Substitutions in an antibody Fv modelled against an Ancylobacter phage tail assembly protein

Target, a phage tail assembly protein from Ancylobacter, or possibly one domain of it: MTTITFSRSTTAFGEEVQEVELREPTGAEIRRIGLPFMSLPSGAIDFDMDRVAQYAVLLAKPALTPMAVDKLGGGDLIRLAVGLAPFFGDSTIPPTS

Starting Fv, heavy-chain and light-chain variable domains: VH: EVQLQESGPSLVKPSQTLSLTCSVTGDSVASNDWSWIRKFPGNKLEYMGYITSDGFTYYHPSLKSRISITRDTSKNQYYLQLNSVTTEDTATYYCASDDLKVWGAGTTVTVSS VL: DIVLTQSPATLSVTPGDSVSLSCRASQSVFTKLHWYQQKSHESPRLLIKYAKTLLSGIPSRFSGSGSGTDFTLSINSVETEDFGMYFCQQVLRLPVTFGGGTKLEIK

Co-folded model of the target and the binder:
């Protein structure tokens, strides 16, 4: 469970939401949506914001609509993306060692 | 109780701009987010876009070049403008709350020469 | 865009019959699917959110089931006020999309 607090509220189902908890996605859900980040040819990591939004809609409690996620400012979208990252864990061995 | 009512012309000529008004009662336009949806002949529904309480907009990608959603908080109204209409824009147009729980009665617009 | 296909296009029944309406999604929407009713000369009304949760004031003869790509709206013992159009809507991602509808009509 990861708690995300938005810099300002969004609205879902007529209710103001300023804070959500994100549950961990299941393996089946990850296989259907895909990783929320992508490796660029340069080796840099970029978030896939469509997938970040889909995960937010899927995982958030209280529930978010896709409109509620889309209404968030860029900073709050990044907070969602960063909040998702631990679920996809970087427990892998560094590539050069 | 929130109520929404669409108004505007029922007939628009091709290449003209379709302009519709949604009048909101029981809530402030400035305090919420509001949507436009249309239903084509044959019962196909299309989500067109929304405007936020802060005045920011989302538009369906297929409409992005032609659509504008605006508001006037002093009149408690928000608006749809669709430029360069064709007969394919003939539809019933609805305003709605952003969660699509509250809908207006709908207004039918025919685009015909 | 996620395409929703509803079947049948038209369902003719007698009041008292029980019916099931199908909605199939082109890709998984998990449980992020809503059902709407639209009667003649009325605006759409949200019946069921998130596949199976009835909204307040909706009669218990309505129910929803399914997940992933296959969803069903069921009406147990259709009443005369139930005739009209029924639409499904995916609410996983923008643009939110609707099915083509099923017309429930009197036989």
């Amino acid at each position: 469970m990861t708690t995300i607090t938005f810099s300002r509220s969004t609205t879902a189902f007529g209710e103001e939401v300023q804070e959500v908890e994100l549950r961990e996605p299941t393996g089946a859900e990850i296989r259907r949506i895909g990783l929320p980040f992508m490796s660029l040819p340069s080796g840099a990591i970029d978030f896939d914001m469509d997938r970040v939004a889909q995960y937010a809609v899927l995982l958030a409690k209280p529930a978010l609509t896709p409109m509620a996620v889309d209404k968030l400012g860029g900073g709050d979208l990044i907070r969602l993306a960063v909040g998702l990252a631990p679920f996809f864990g970087d427990s892998t061995i560094p590539p050069t060692s | 109780e929130v109520q929404l009512q669409e108004s505007g012309p029922s007939l628009v000529k091709p290449s003209q701009t379709l302009s519709l008004t949604c009048s909101v009662t029981g809530d402030s336009v400035a305090s919420n987010d509001w949507s436009w949806i249309r239903k084509f002949p044959g019962n196909k529904l299309e989500y067109m876009g929304y405007i936020t309480s802060d005045g920011f907009t989302y538009y369906h990608p297929s409409l992005k070049s032609r659509i504008s959603i605006t508001r006037d908080t002093s009149k408690n109204q928000y608006y749809l403008q669709l430029n360069s209409v064709t007969t394919e824009d003939t539809a019933t147009y609805y305003c709605a709350s952003d969660d699509l729980k509250v809908w207006g009665a709908g207004t039918t617009v025919t685009v015909s020469s | 865009d996620i395409v929703l296909t509803q079947s049948p296009a038209t369902l003719s029944v007698t009041p008292g019959d029980s019916v099931s309406l199908s909605c199939r999604a082109s890709q998984s929407v998990f449980t992020k699917l809503h059902w709407y009713q639209q009667k003649s000369h009325e605006s759409p009304r949200l019946l069921i959110k998130y596949a199976k949760t009835l909204l307040s004031g909706i009669p218990s003869r309505f129910s929803g089931s399914g997940s992933g790509t296959d969803f069903t709206l069921s009406i147990n013992s259709v009443e005369t006020e139930d005739f009209g159009m029924y639409f499904c809507q995916q609410v996983l991602r923008l643009p939110v999309t609707f099915g083509g509808g099923t017309k429930l009509e009197i036989k």

The site comprised target Glu29, Arg32, Ile33, Gln54, Val57, Leu58, Pro66, Met67, Asp70 and Lys71 in helices, Thr11 in a strand, and Arg8, Phe13, Gly14 and Ala63 to Thr65 in loops. The heavy chain lay mainly against Lys71 and its neighbours, the light chain spanned Glu29 to Asp70, and both reached Phe13. Numbering is sequential along each chain and follows no antibody scheme. Every structure and binding outcome here was computed, and none was measured.

Round 1 introduced heavy-chain Phe56Lys/Lys101Arg. Phe56, in CDR-H2, had no stable contact, and Lys101, in CDR-H3, only grazed target Phe13. The variant outperformed the starting design in silico and became the current lead. Arg101 lay against Phe13 and hydrogen-bonded to its backbone, while Lys56 sat near the like charge of target Arg8. The new hydrogen bond was one possible explanation, but this round could not separate the substitutions.

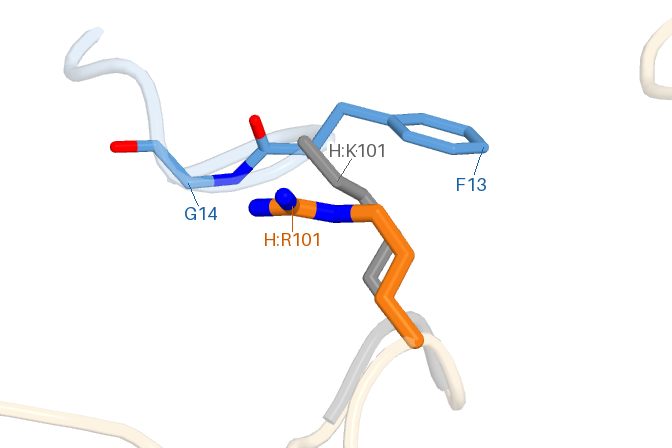
Heavy-chain Lys101Arg beside target Phe13 and Gly14, with the old side chain gray, the new one orange and target residues blue. Each close-up shows one of several predicted models, with close polar atoms joined by dashes; the description keeps to bonds found in a majority of the models.

Round 2 tested light-chain Lys32Asp in CDR-L1, where the lysine rested on target Val57 and Leu58 and hydrogen-bonded to the Val57 backbone. The substitution was predicted to destabilize the complex severely, and no reliable binding pose emerged. Aspartate is shorter and cannot donate a hydrogen bond to a backbone carbonyl, so it probably replaced neither function of the lysine.

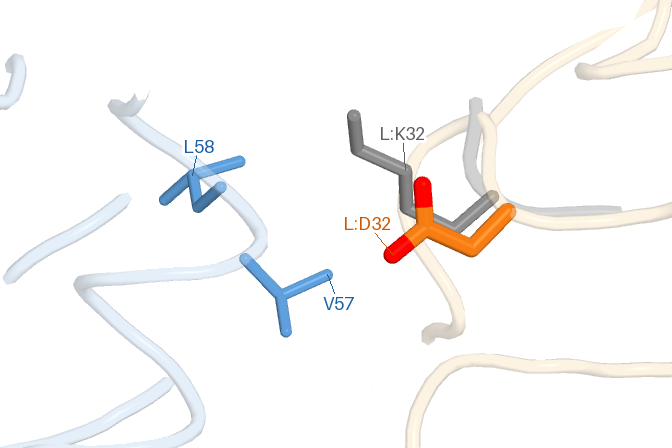
Light-chain Lys32Asp with target Val57 and Leu58.

In round 3, heavy-chain Arg101Lys restored the original residue in place of the arginine that contacted target Phe13 and its backbone. Performance in silico was essentially unchanged, and the lead kept Arg101. Lys101 made no lasting contact, so the arginine's interactions appeared dispensable. By inference, the gain in round 1 came mainly from Phe56Lys, although the contacts did not explain it.

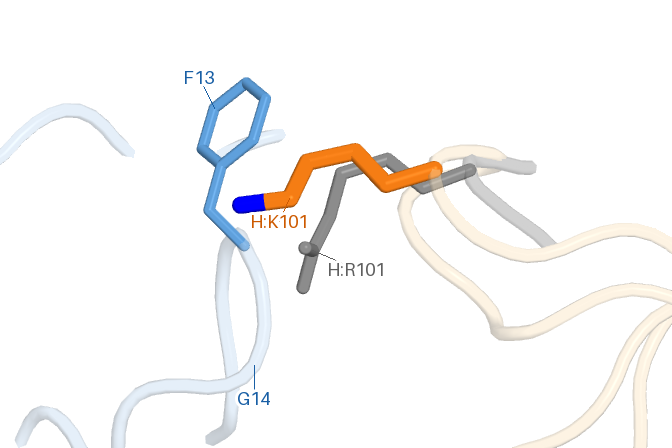
Heavy-chain Arg101Lys with target Phe13 and Gly14.

Round 4 combined light-chain Phe30Tyr/Leu94Asn. Phe30, in CDR-L1, nestled among target Glu29, Arg32, Ile33 and Leu58, and Leu94, in CDR-L3, covered Pro66, Met67 and Asp70. The pair underperformed the lead by a wide margin in silico. Tyr30 retained only Glu29 and Leu58, and Asn94 traded the leucine's packing for a hydrogen bond to Asp70. Heavy-chain Asp99 gained hydrogen bonds to target Thr65 and the Phe13 backbone, but the new polar contacts apparently did not make up for the lost nonpolar ones.

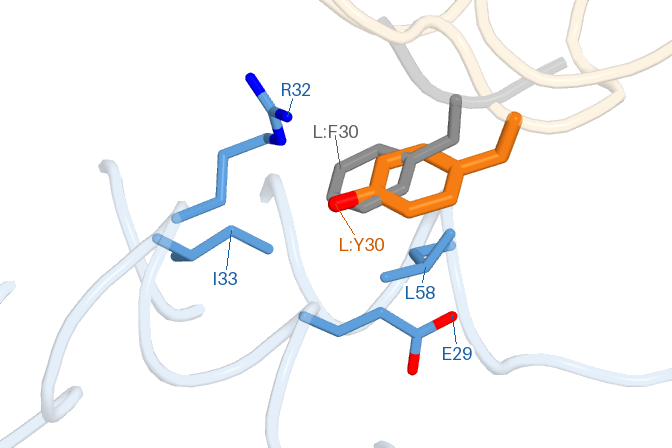
Light-chain Phe30Tyr with target Glu29, Arg32, Ile33 and Leu58.

Round 5 paired heavy-chain Ser31Asn with light-chain Arg93Thr. Ser31, in CDR-H1, had no persistent contact; Arg93, in CDR-L3, touched target Gln54 and formed a salt bridge with Asp50 in the lead's model. Together the substitutions were predicted to stabilize the complex, and both were carried forward. Asn31 also stayed clear of the target, while Thr93 kept Gln54 without the salt bridge. Light-chain Gln27 and the backbone of light-chain Ser28 gained hydrogen bonds to target Arg32. Removing a bulky cation may have let CDR-L1 settle against that arginine, though neither substitution was tested alone.

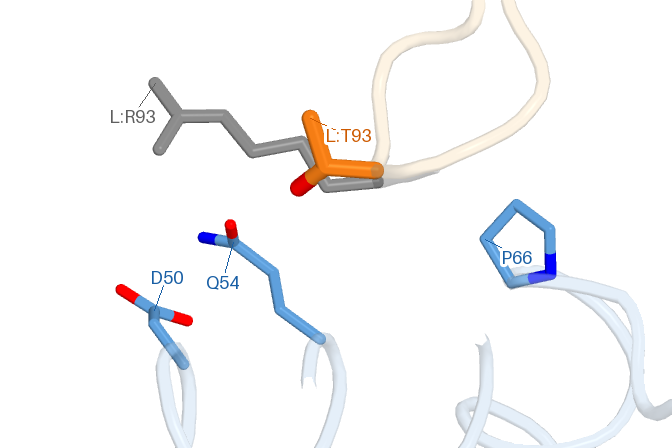
Light-chain Arg93Thr with target Asp50, Gln54 and Pro66.

Round 6 examined heavy-chain Asp33Trp. This CDR-H1 aspartate lay against target Lys71 and formed a salt bridge with it. In silico, the variant underperformed drastically and could not be placed on the target with confidence. The likely cause was loss of the charge pair, together with a large indole crowding the space around Lys71.

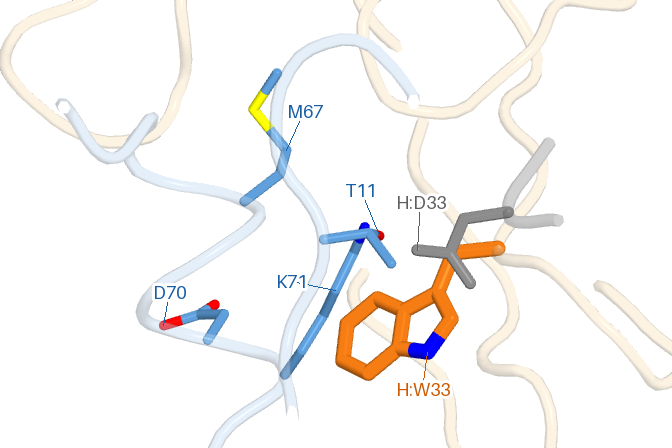
Heavy-chain Asp33Trp with target Thr11, Met67, Asp70 and Lys71.

Heavy-chain Lys56Arg followed in round 7, at a lysine that by then brushed target Lys71 and Leu72. It outperformed the current lead in silico and replaced it. Arg56 hydrogen-bonded to the Lys71 backbone, despite lying near the positive charge of target Arg8. The guanidinium group, with its longer reach and several donors, probably engaged that backbone better than the lysine amine could.

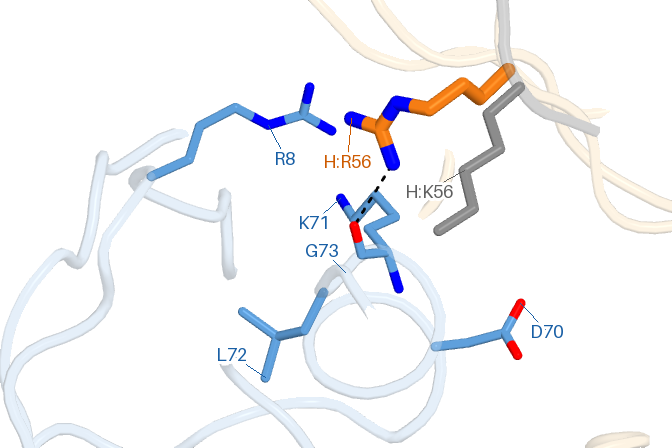
Heavy-chain Lys56Arg with target Arg8, Asp70, Lys71, Leu72 and Gly73.

Round 8 joined heavy-chain Tyr58Leu to light-chain Tyr50His. Both tyrosines made only glancing contact, the first from CDR-H2 with target Asp70, the second from CDR-L2 with Phe13 and Ala63 to Thr65. A large destabilization was predicted, with no dependable pose. Such light contacts did not explain the result, though either ring may have supported the surrounding binder loops.

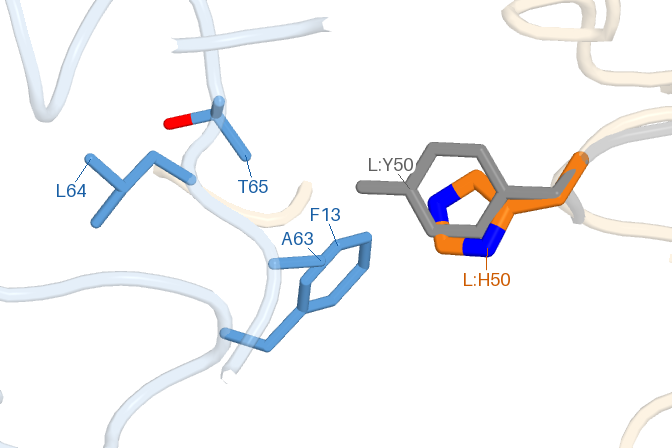
Light-chain Tyr50His, overlaid on the lead's pose, with target Phe13, Ala63, Leu64 and Thr65.

Round 9 replaced the same lightly engaged tyrosines through heavy-chain Tyr58Lys and light-chain Tyr50Ile. This variant underperformed in silico. Lys58 formed a salt bridge with target Asp70 and Ile50 settled on Phe13, while heavy-chain Asp99 lost its Phe13 contact. The added interactions thus brought no net benefit, again consistent with a shaping role for at least one tyrosine.

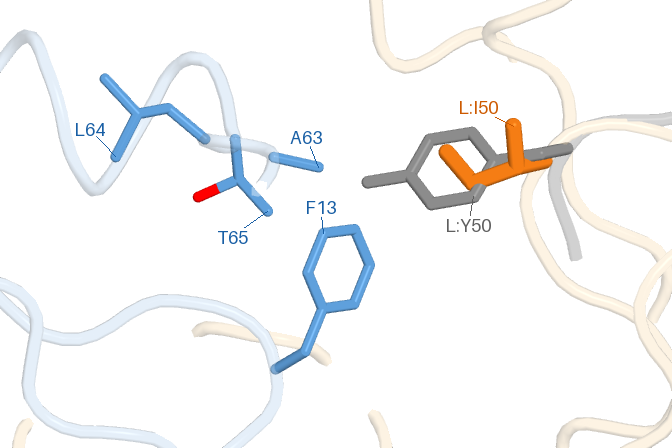
Light-chain Tyr50Ile with target Phe13, Ala63, Leu64 and Thr65.

Round 10 combined heavy-chain Asp54Tyr with light-chain Gln27Trp. Asp54, in CDR-H2, formed a salt bridge with target Arg8, and Gln27, in CDR-L1, lay along Arg32 and hydrogen-bonded to it. The combination was predicted to destabilize the complex. Tyr54 leaned on Arg8 and hydrogen-bonded to the Lys71 backbone, and Trp27 covered Arg32 and Ile33, but the hydrogen bond from the light-chain Ser28 backbone to Arg32 disappeared. Aromatic packing seemed a poor exchange for polar partners at one or both arginines.

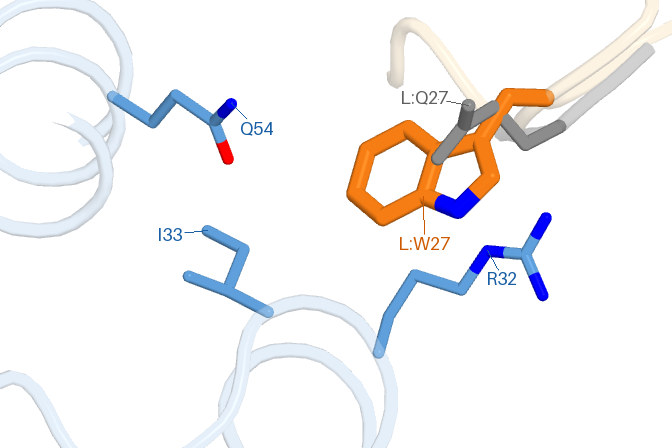
Light-chain Gln27Trp with target Arg32, Ile33 and Gln54.

Round 11 tested light-chain Phe30Tyr alone, at the ring enclosed by target Glu29, Arg32, Ile33 and Leu58. The variant fell far short of the lead in silico. Tyr30 again lost Arg32 and Ile33; light-chain Gln27 also lost its hydrogen bond to Arg32, and light-chain Leu92 its contact with target Gln54. The partly nonpolar pocket probably could not accommodate the added hydroxyl. This substitution could have accounted for round 4 by itself, leaving the effect of Leu94Asn unresolved.

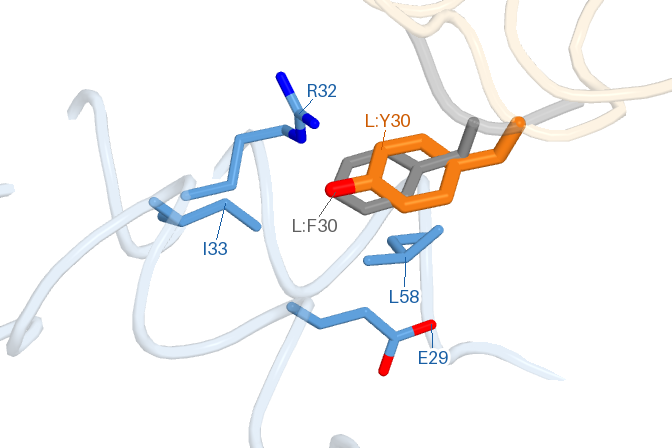
Light-chain Phe30Tyr as a single substitution, with target Glu29, Arg32, Ile33 and Leu58.

In round 12, light-chain Phe30Asn/Tyr50Ile altered the same phenylalanine and the tyrosine bordering target Phe13. The prediction was a severe destabilization, without a credible pose. Because a variant carrying Ile50 had still docked in round 9, suspicion fell on Asn30, which is small and polar and would leave Ile33 and Leu58 poorly covered. Its effect was not isolated, however.

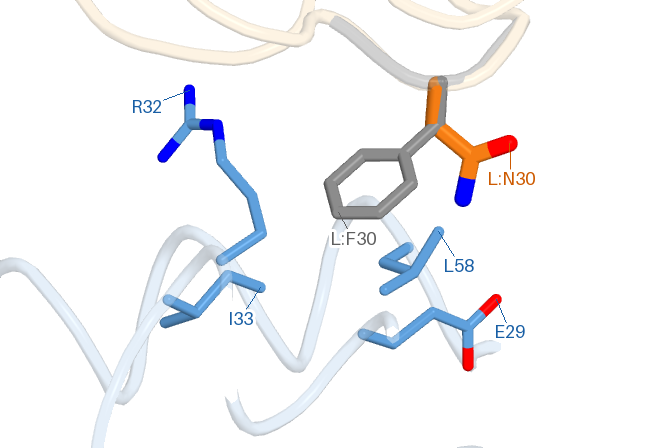
Light-chain Phe30Asn, overlaid on the lead's pose, with target Glu29, Arg32, Ile33 and Leu58.

Round 13 introduced light-chain Ser28Asp/Val91Phe. Ser28 touched target Arg32 and hydrogen-bonded to it through the binder backbone, and Val91, in CDR-L3, skimmed Val57 and Pro66. The variant underperformed markedly in silico. Asp28 kept the serine's contacts without adding a salt bridge. Phe91 reached Phe13, Pro66 and Met67, and light-chain Leu92 gained Val57, but heavy-chain Arg101 and light-chain Lys49 lost Phe13, and light-chain Gln27 no longer lay along Arg32. The larger ring may have displaced its neighbours, although Asp28 could also have contributed.

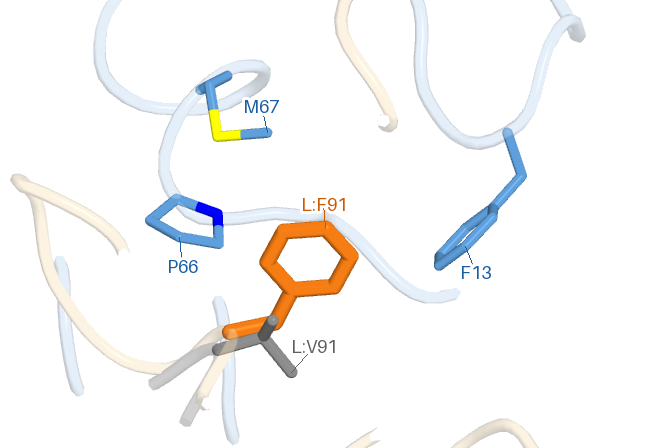
Light-chain Val91Phe with target Phe13, Pro66 and Met67.

Round 14 paired heavy-chain Asp99Met, at a CDR-H3 residue resting on target Phe13, with light-chain Leu94Asp, at the leucine over Pro66, Met67 and Asp70. These changes were predicted to destabilize the complex greatly, and the models gave no trustworthy pose. A carboxylate at position 94 would face nonpolar side chains and the like charge of Asp70, a plausible cause, though the share due to Met99 was unknown.

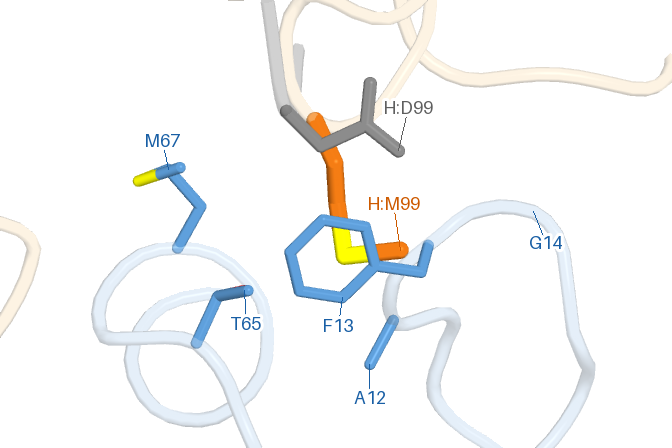
Heavy-chain Asp99Met, overlaid on the lead's pose, with target Ala12, Phe13, Gly14, Thr65 and Met67.

Round 15 combined heavy-chain Arg56Tyr with light-chain Leu94Glu, replacing the arginine bonded to the target Lys71 backbone and the leucine spanning Pro66, Met67 and Asp70. The lead outperformed this variant by far in silico. Tyr56 lay against Asp70 without the backbone bond, and Glu94 kept only Pro66 while bringing its charge close to Asp70. Heavy-chain Asp33 gained target Thr11 and Met67, but heavy-chain Tyr50 and Asp98 lost their hold on Lys71. Charge repulsion and disruption around Lys71 may both have mattered.

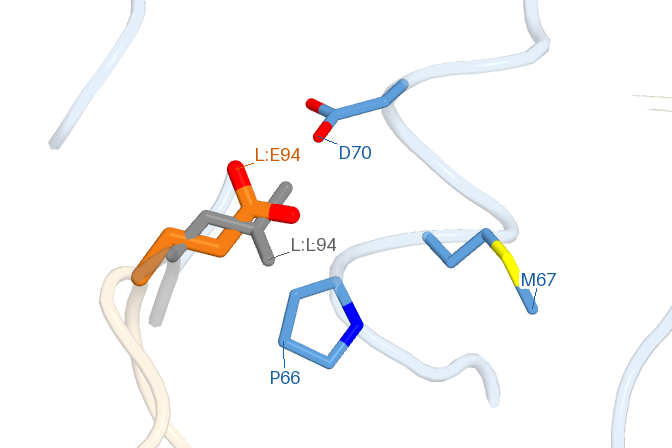
Light-chain Leu94Glu with target Pro66, Met67 and Asp70.

Round 16 tested heavy-chain Thr52Trp, at a CDR-H2 threonine flanking target Lys71. The substitution was predicted to destabilize the complex. Trp52 still touched Lys71 but found no further partner, and light-chain Leu92 lost target Gln54. The extra bulk may have shifted the Fv on the site.

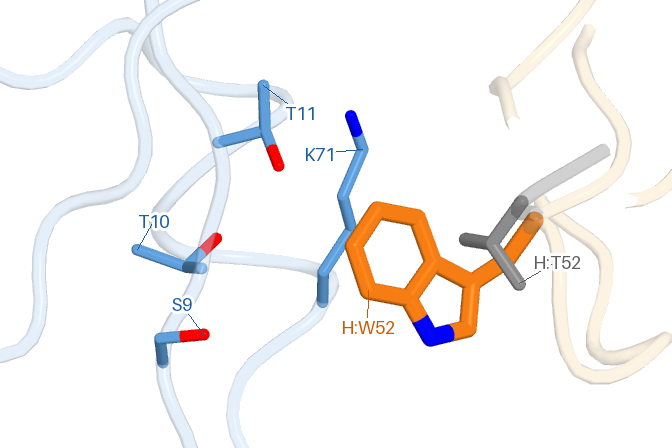
Heavy-chain Thr52Trp with target Ser9, Thr10, Thr11 and Lys71.

Round 17 introduced heavy-chain Asp33Asn/Thr52Ile. Both original residues touched target Lys71, and Asp33 also paired with its charge. The variant underperformed the current lead in silico. Asn33 and Ile52 stayed in contact with Lys71, but the salt bridge was gone and heavy-chain Tyr50 no longer reached the lysine. Loss of the charge was a likely factor, in line with round 6, although Ile52 may have added to the cost.

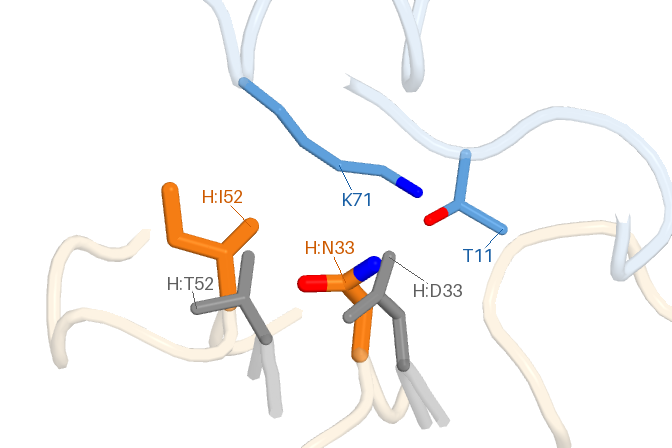
Heavy-chain Asp33Asn/Thr52Ile with target Thr11 and Lys71.

The best design was the lead from round 7, carrying heavy-chain Ser31Asn/Phe56Arg/Lys101Arg and light-chain Arg93Thr. It far outperformed the starting Fv in silico, and its interface was predicted with confidence.

Final sequence: VH: EVQLQESGPSLVKPSQTLSLTCSVTGDSVANNDWSWIRKFPGNKLEYMGYITSDGRTYYHPSLKSRISITRDTSKNQYYLQLNSVTTEDTATYYCASDDLRVWGAGTTVTVSS VL: DIVLTQSPATLSVTPGDSVSLSCRASQSVFTKLHWYQQKSHESPRLLIKYAKTLLSGIPSRFSGSGSGTDFTLSINSVETEDFGMYFCQQVLTLPVTFGGGTKLEIK

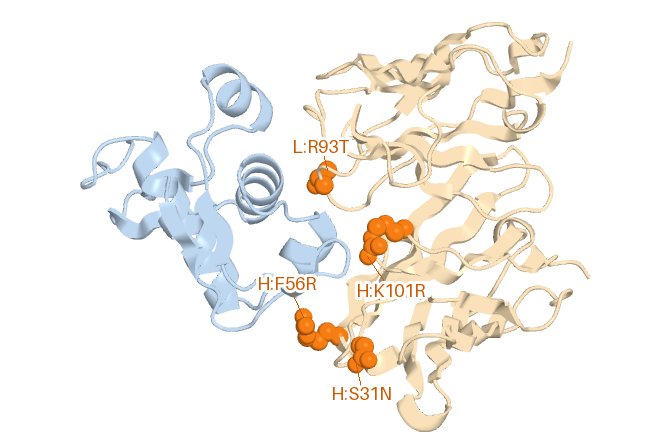
The whole final complex, with the target pale blue, the binder pale orange and side chains that differ from the start as orange spheres.

On the heavy chain, the predictions favored surrounding target Lys71 with the carboxylates of Asp33 and Asp98, a compact Thr52, and an Arg56 that reached its backbone. Heavy-chain Tyr50 covered Met67 and hydrogen-bonded to Asp70, and heavy-chain Asp54 paired with Arg8. Heavy-chain position 101 accepted lysine or arginine. On the light chain, they favored Phe30 against target Ile33 and Leu58, a long hydrogen-bond donor at Lys32 for the Val57 backbone, and a nonpolar Leu94 over Pro66 and Met67. Gln27 and Ser28 supplied polar partners for target Arg32, alongside a small Thr93.

The predictions most clearly disfavored a hydroxyl on the ring at light-chain position 30, aspartate at light-chain 32, and tryptophan at heavy-chain 33 or 52. On the weaker evidence of paired substitutions, they also disfavored acids at light-chain 94, near target Asp70, a bulky ring at light-chain 91, and joint replacement of heavy-chain Tyr58 and light-chain Tyr50.